# Fitting a nanobody to an archaeal ferredoxin

How does a binder cover a surface where greasy side chains sit among charged groups and exposed backbone? Burying the nonpolar parts is usually favorable, but polar groups that lose their water need new partners. This is the problem that a site on an archaeal ferredoxin poses for a nanobody.

Target sequence: MPRPKLKINPAKCTGCEMCVSVCTMVHEKVVNPKRSRIRIVKEKNFDFKIIVCMQCEDPACVKACPVNAIYIHEKLNIPIVDSEKCTGCGKCVEACPFKAIWIDPVTKKAIKCDLCMGDPQCVKYCSAEAITYG

Starting nanobody: QVQLVESGGGLVQAGGSLRLSCVVSGSISNIYSMGWYRQAPGKQRELVAAIHSSGTPIYVDSVKGRFTISKDNAKKTVYLQMNSLKPEDTADYFCNLIDYERYGESVWGQGTQVTVSS

Computed backbone of the complex, before any changes:
């Protein structure tokens, strides 16, 4: 069965970064773009790139983790980082072909999109519908 | 230098209302967001509400429907209207500003105390 994932349409993105802010609010109870699990990059000519975990069918991040801190969640069927096992080594960051895993500057552990455990809040705040789910 | 000065705190009975104000002074180039955080004794500072540069508000679940964040760009002021106050809302309330150009660097006010008696 295919993994659930966010659907990304960068052509619709306006660059407002509400998705970034709400992601940090939900996960960390702060507004801090350095801690977001989704990032917006301004390209030339007012194009935007939306960087978020693609919930790969064969996730390189799971394979790369030397302490097995990244596991497939039984019910959600997506890779999840177990922060208690994570050492912050960054091998998953290097292995991700989409560069969609980061080290949290506060916890020093790997972070990636977890779909807000099945209720992605970034979708609710993306009025341009550049980010959808379902 | 950018400075934030909070006002409007005080003692109020449960079920009452207060309006906090945060006045911004100094040179500000590119605001990412402004917000209110609170810190109860012995607890970590936690987000209450934020308002993005676009004008869209964000609230934590515990205050949704009771608190309203707003801004007045002409007065360089952000407000937190707090209705239906509960004793668990008792805390020091801090205004926060995030500068977009410095990628998440925060400016903080000195805080204003809110005490909700039962």
């Amino acid at each position: 069965m295919p993994r659930p994932k966010l659907k990304i349409n960068p052509a619709k993105c306006t660059g407002c970064e509400m998705c970034v802010s709400v992601c940090t609010m939900v996960h960390e109870k702060v507004v801090n773009p350095k801690r977001s699990r989704i990032r917006i990059v301004k390209e030339k000519n007012f194009d935007f790139k939306i960087i978020v975990c693609m919930q790969c069918e064969d996730p390189a991040c799971v394979k790369a983790c030397p302490v097995n801190a990244i596991y497939i969640h039984e019910k959600l069927n997506i890779p999840i980082v177990d922060s208690e096992k994570c050492t912050g080594c960054g091998k998953c960051v290097e292995a991700c072909p989409f560069k969609a895993i980061w080290i949290d500057p506060v916890t020093k552990k790997a972070i990636k999109c977890d779909l807000c455990m099945g209720d992605p809040q970034c979708v609710k705040y993306c009025s341009a519908e550049a980010i959808t789910y379902g | 230098q950018v400075q934030l000065v909070e006002s409007g705190g005080g003692l109020v009975q449960a079920g009452g209302s207060l309006r906090l104000s945060c006045v911004v002074s100094g040179s500000i180039s590119n605001i990412y967001s402004m917000g209110w955080y609170r810190q109860a004794p012995g607890k970590q500072r936690e987000l209450v509400a934020a308002i993005h540069s676009s004008g869209t508000p964000i609230y934590v679940d515990s205050v949704k429907g009771r608190f309203t964040i707003s801004k007045d760009n002409a007065k360089k002021t952000v407000y937190l209207q707090m209705n239906s106050l509960k004793p668990e809302d008792t805390a020091d309330y801090f205004c926060n500003l995030i500068d977009y150009e410095r990628y998440g660097e925060s400016v903080w006010g000195q805080g204003t105390q809110v005490t909700v008696s039962s």

All structures and outcomes here are computed, with each verdict resting on the score of a predicted interface instead of an experiment. Residues are numbered sequentially along each chain, not by an antibody scheme. Each mutant is compared with the current lead, initially the starting nanobody.

## Around CDR2 and CDR3

What does Y to F at position 59, in CDR2, do? The modelled interface is essentially unchanged, and the substitution is not kept. Either ring only grazes target M25, which suggests that the tyrosine hydroxyl contributes little.

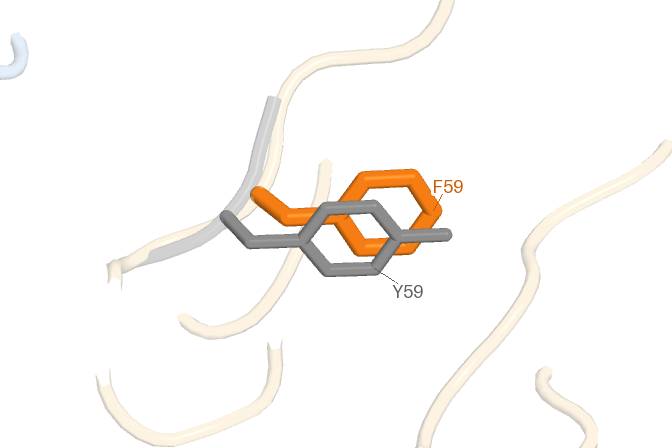
Y to F at position 59, with no target residue near enough to draw; close-ups show old side chains in gray, new ones in orange and target residues in blue. In every panel, a dashed line is a polar contact in that particular model; some don't hold up in repeat predictions, and the text doesn't count them.

What happens when A to Y at position 50 and H to F at position 52, in CDR2, join Y to A at position 103 and G to T at position 104, in CDR3? This mutant is far inferior by the score and cannot be placed reliably on the target. In the current lead, binder H52 hydrogen-bonds to the backbone of target C16 and lies against E17 and M18, while binder Y103 rests on target K34. Binder A50 brushes target V31, and binder G104 brushes target N32 and P33. Phenylalanine cannot make the histidine's hydrogen bond, and alanine lacks a tyrosine's reach, but no single substitution can be blamed.

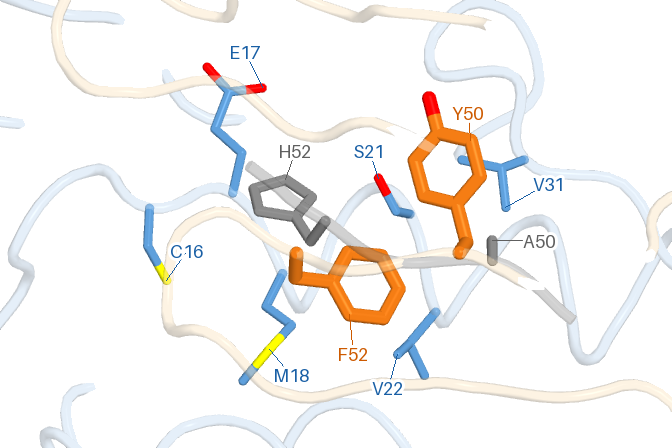
H to F at position 52 and A to Y at position 50, with target C16, E17, M18, S21, V22 and V31.

How does I to K at position 98, in CDR3, fare? The modelled interface deteriorates sharply. The isoleucine lightly touches target V31, whereas the mutant has no dependable pose. Placing a charge beside that nonpolar side chain is a plausible cause.

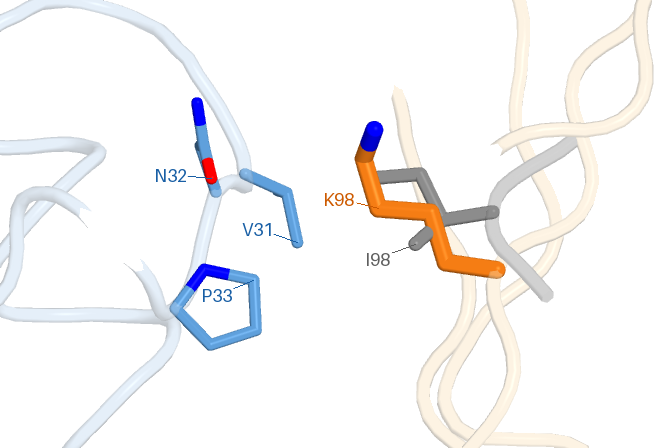
I to K at position 98, with target V31, N32 and P33.

## CDR1

What follows from S to R at position 33? The result is much inferior by the score, with an uncertain binding geometry. The serine makes only glancing contact with target V31, but its site may have little room for a long, charged replacement.

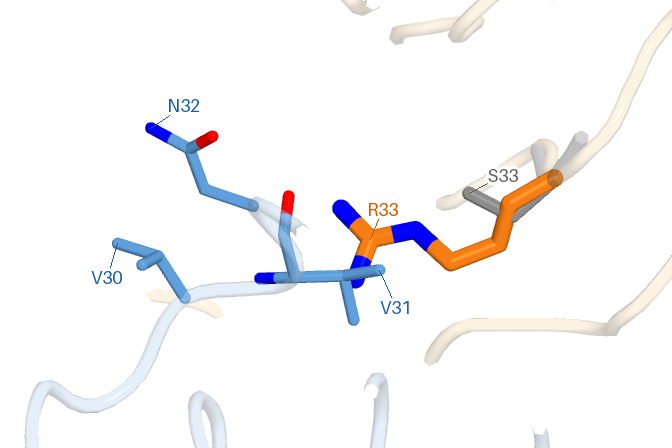
S to R at position 33, laid onto the current lead's pose, with target V30, V31 and N32.

And Y to N at position 32, next door? A large deterioration of the modelled interface follows, leaving no trustworthy pose. Binder Y32 hydrogen-bonds to target E17 and S21 and presses against E17 and P33. Asparagine can also form hydrogen bonds, but probably lacks the length and broad surface to do the same work.

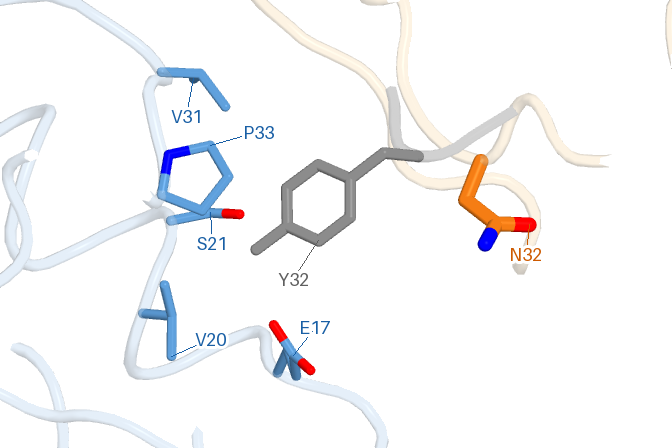
Y to N at position 32, laid onto the current lead's pose, with target E17, V20, S21, V31 and P33.

What does S to K at position 33 do? By the score, the mutant is far inferior. The serine's faint contact with target V31 gives way to an unresolved placement of the binder. Lysine and arginine are both long and positive, so size, charge or both could be responsible.

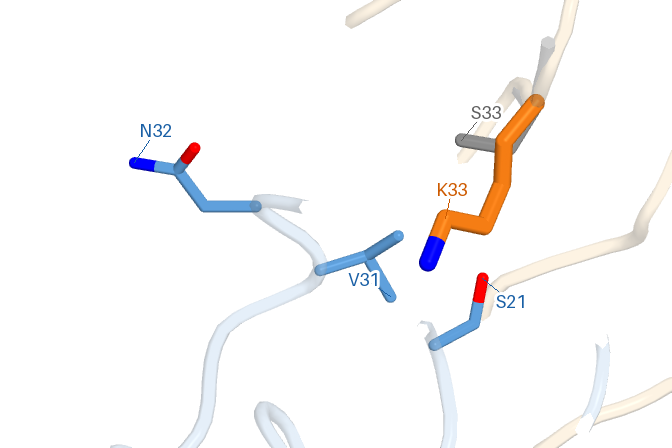
S to K at position 33, laid onto the current lead's pose, with target S21, V31 and N32.

How about Y to R at position 32? The modelled interface deteriorates greatly. Arginine could in principle pair with target E17, yet no reliable pose emerges to replace the tyrosine's contacts with target E17, S21 and P33. A complementary charge seems a poor stand-in for the ring and its hydroxyl.

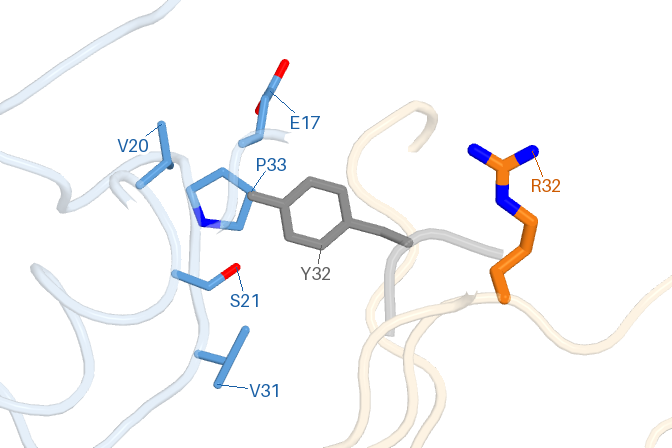
Y to R at position 32, laid onto the current lead's pose, with target E17, V20, S21, V31 and P33.

## Along the CDR2 and CDR3 loops

What comes of P to M at position 57, in CDR2? It proves far inferior by the score. Neither residue keeps a stable contact with the target, but L47 in the binder's framework shifts from target K29 and V30 to V31. Proline restricts the backbone, so its role may be to hold the loop in shape.

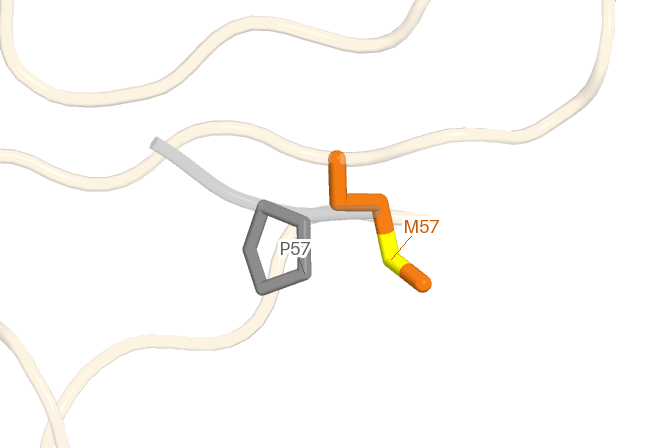
P to M at position 57, with no target residue close enough to be shown.

What does G to Y at position 104, in CDR3, bring? The modelled interface improves, and this mutant becomes the current lead. Where glycine only skims target N32 and P33, tyrosine lies against P33 and K34 and hydrogen-bonds to E17. The ring probably suits the proline and the lysine's hydrocarbon stem. Elsewhere, binder Y32 moves a hydrogen bond from the side chain of target E17 to its backbone, and binder A50 settles against target V31.

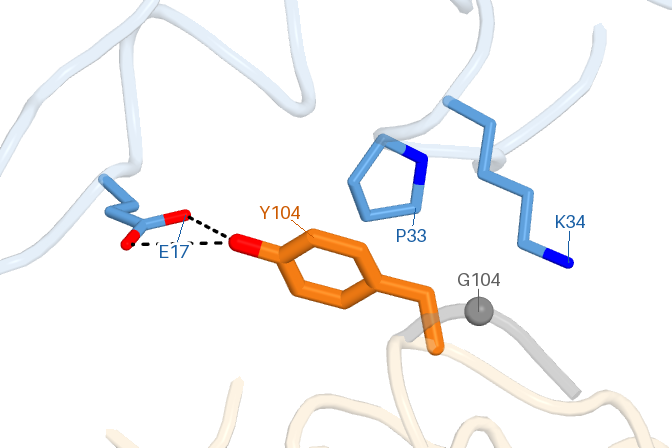
G to Y at position 104, with target E17, P33 and K34.

How does I to W at position 58, in CDR2, compare? It is superior by the score and is carried forward with Y104. Isoleucine meets target M18, S21 and M25, while tryptophan retains only M25. Binder T56 now reaches target Y125, and binder Y32 leans on target S21, bonding to its backbone in place of its side chain. Binder A50 loses its packing against target V31. These mixed changes do not clearly explain the gain.

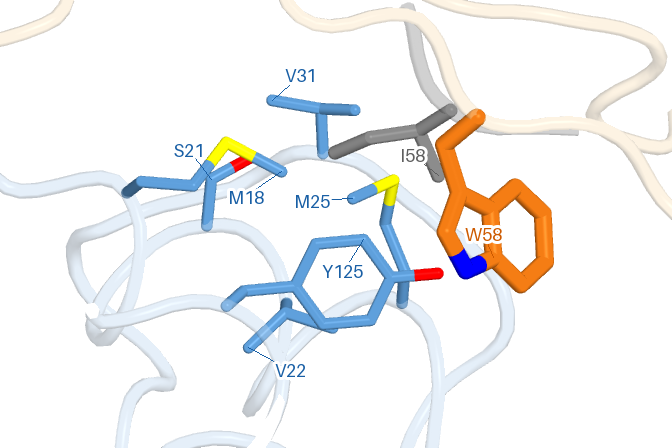
I to W at position 58, with target M18, S21, V22, M25, V31 and Y125.

What is the effect of S to E at position 106, in CDR3? The modelled interface deteriorates, so serine stays. Neither residue has a lasting target contact, although binder Y32 trades its packing against target S21 for a hydrogen bond to that side chain. The contacts leave the cause unclear.

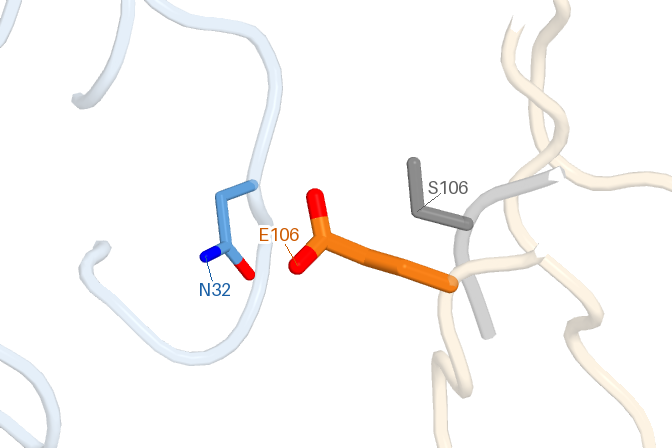
S to E at position 106, with target N32.

## Facing target C16, E17 and M18

What about S to Q at position 54, in CDR2? The score rates it inferior to the current lead. Glutamine reaches target C16, where serine has no consistent contact. Confining a flexible, polar side chain may cost more than the added contact returns.

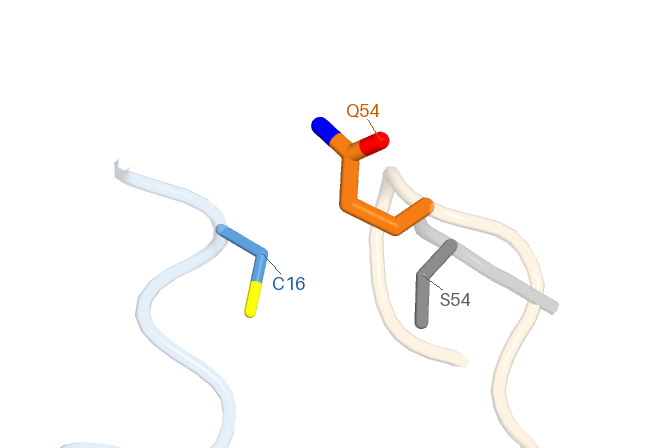
S to Q at position 54, with target C16.

What if CDR2 takes H to N at position 52, S to F at position 53, T to M at position 56 and W to I at position 58? Together they improve the modelled interface, and all four enter the current lead. Binder N52 preserves the hydrogen bond to the backbone of target C16, though not the histidine's packing against C16 and M18. Binder F53 lies against target E17, where serine had no steady partner. Binder M56 covers target C16 and M18 in place of the threonine's M18 and Y125, and the restored I58 spans target S21, V22, M25 and Y125.

Binder S54 also gains a bond to the backbone of target C16, and binder A50 returns to target V31. Binder Y32 bonds to the side chain of target E17 again, giving up its backbone bonds and its packing against S21. The loop appears to match this mixed surface better, but the credit belongs to the combination.

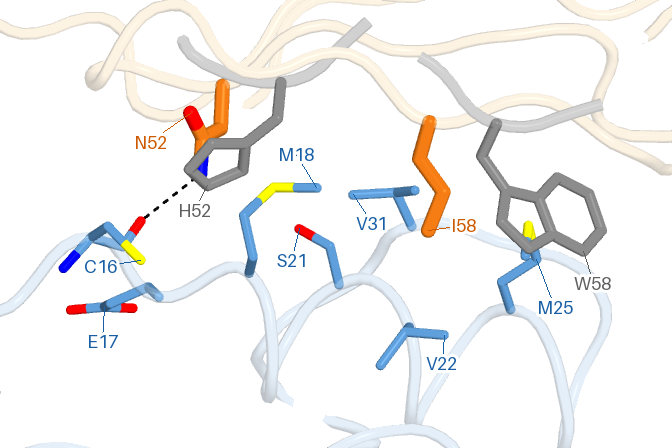
W to I at position 58 and H to N at position 52, with target C16, E17, M18, S21, V22, M25 and V31.

What results from N to T at position 52, S to V at position 54 and P to A at position 57, with Y to K at position 104 in CDR3? The modelled interface deteriorates severely, and none is kept. Binder positions 52 and 54 both lose their hydrogen bonds to the backbone of target C16, with T52 resting on target M18 and V54 on target C16 and M18. Binder A57, like the proline, just brushes target M18. Binder K104 forms a salt bridge with target E17 and still touches P33, but leaves K34. Binder M56 also loses target C16, and binder I58 loses target V22. Lost backbone bonds and a looser loop may outweigh the salt bridge, though the effects cannot be separated.

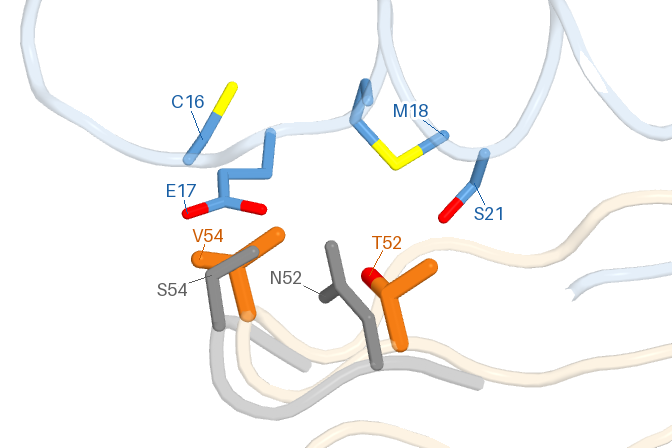
N to T at position 52 and S to V at position 54, with target C16, E17, M18 and S21.

How does Y to V at position 32, in CDR1, turn out? The mutant is inferior by the score, and tyrosine remains. Valine keeps neither the hydrogen bond to target E17 nor the packing against E17 and P33, presumably because it is too short and has no hydroxyl. Binder Y100 picks up target P33, while binder S54 loses its bond to the backbone of target C16.

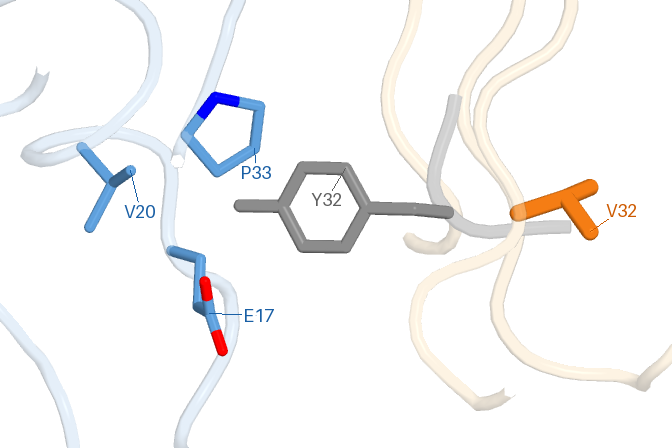
Y to V at position 32, with target E17, V20 and P33.

## The whole interface

The best design carries H to N at position 52, S to F at position 53, T to M at position 56 and G to Y at position 104. It is far superior to the start by the score, and its interface is predicted with confidence.

Final nanobody: QVQLVESGGGLVQAGGSLRLSCVVSGSISNIYSMGWYRQAPGKQRELVAAINFSGMPIYVDSVKGRFTISKDNAKKTVYLQMNSLKPEDTADYFCNLIDYERYYESVWGQGTQVTVSS

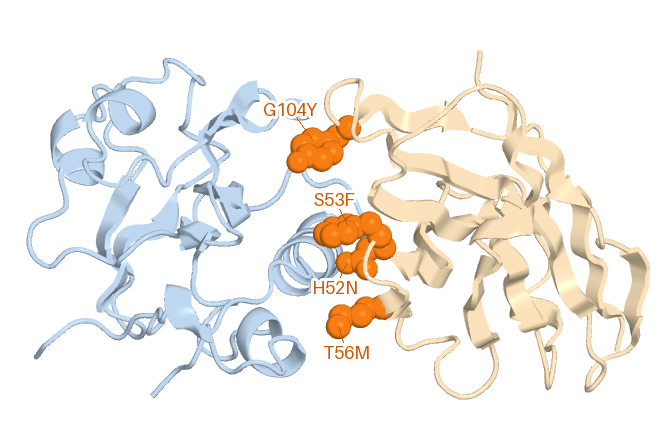
The final complex, with the target in pale blue, the binder in pale orange and side chains that differ from the start as orange spheres.

The predictions favor tyrosines at binder positions 32 and 104, the first bonding to target E17 and both covering target P33, with binder Y103 alongside on target K34. In CDR2 they favor, as a set, small polar residues at 52 and 54 that bond to the backbone of target C16, an aromatic ring at 53 and nonpolar side chains at 56 and 58. Binder Y37, L47 and A50 cover the patch around target V30 and V31, although none is tested alone.

They also favor keeping serine at binder position 33, proline at 57 and isoleucine at 98, despite their modest contacts. The substitutions to avoid are long positive side chains at 32, 33 or 98, short replacements for the tyrosine at 32, glutamine at 54 and glutamate at 106.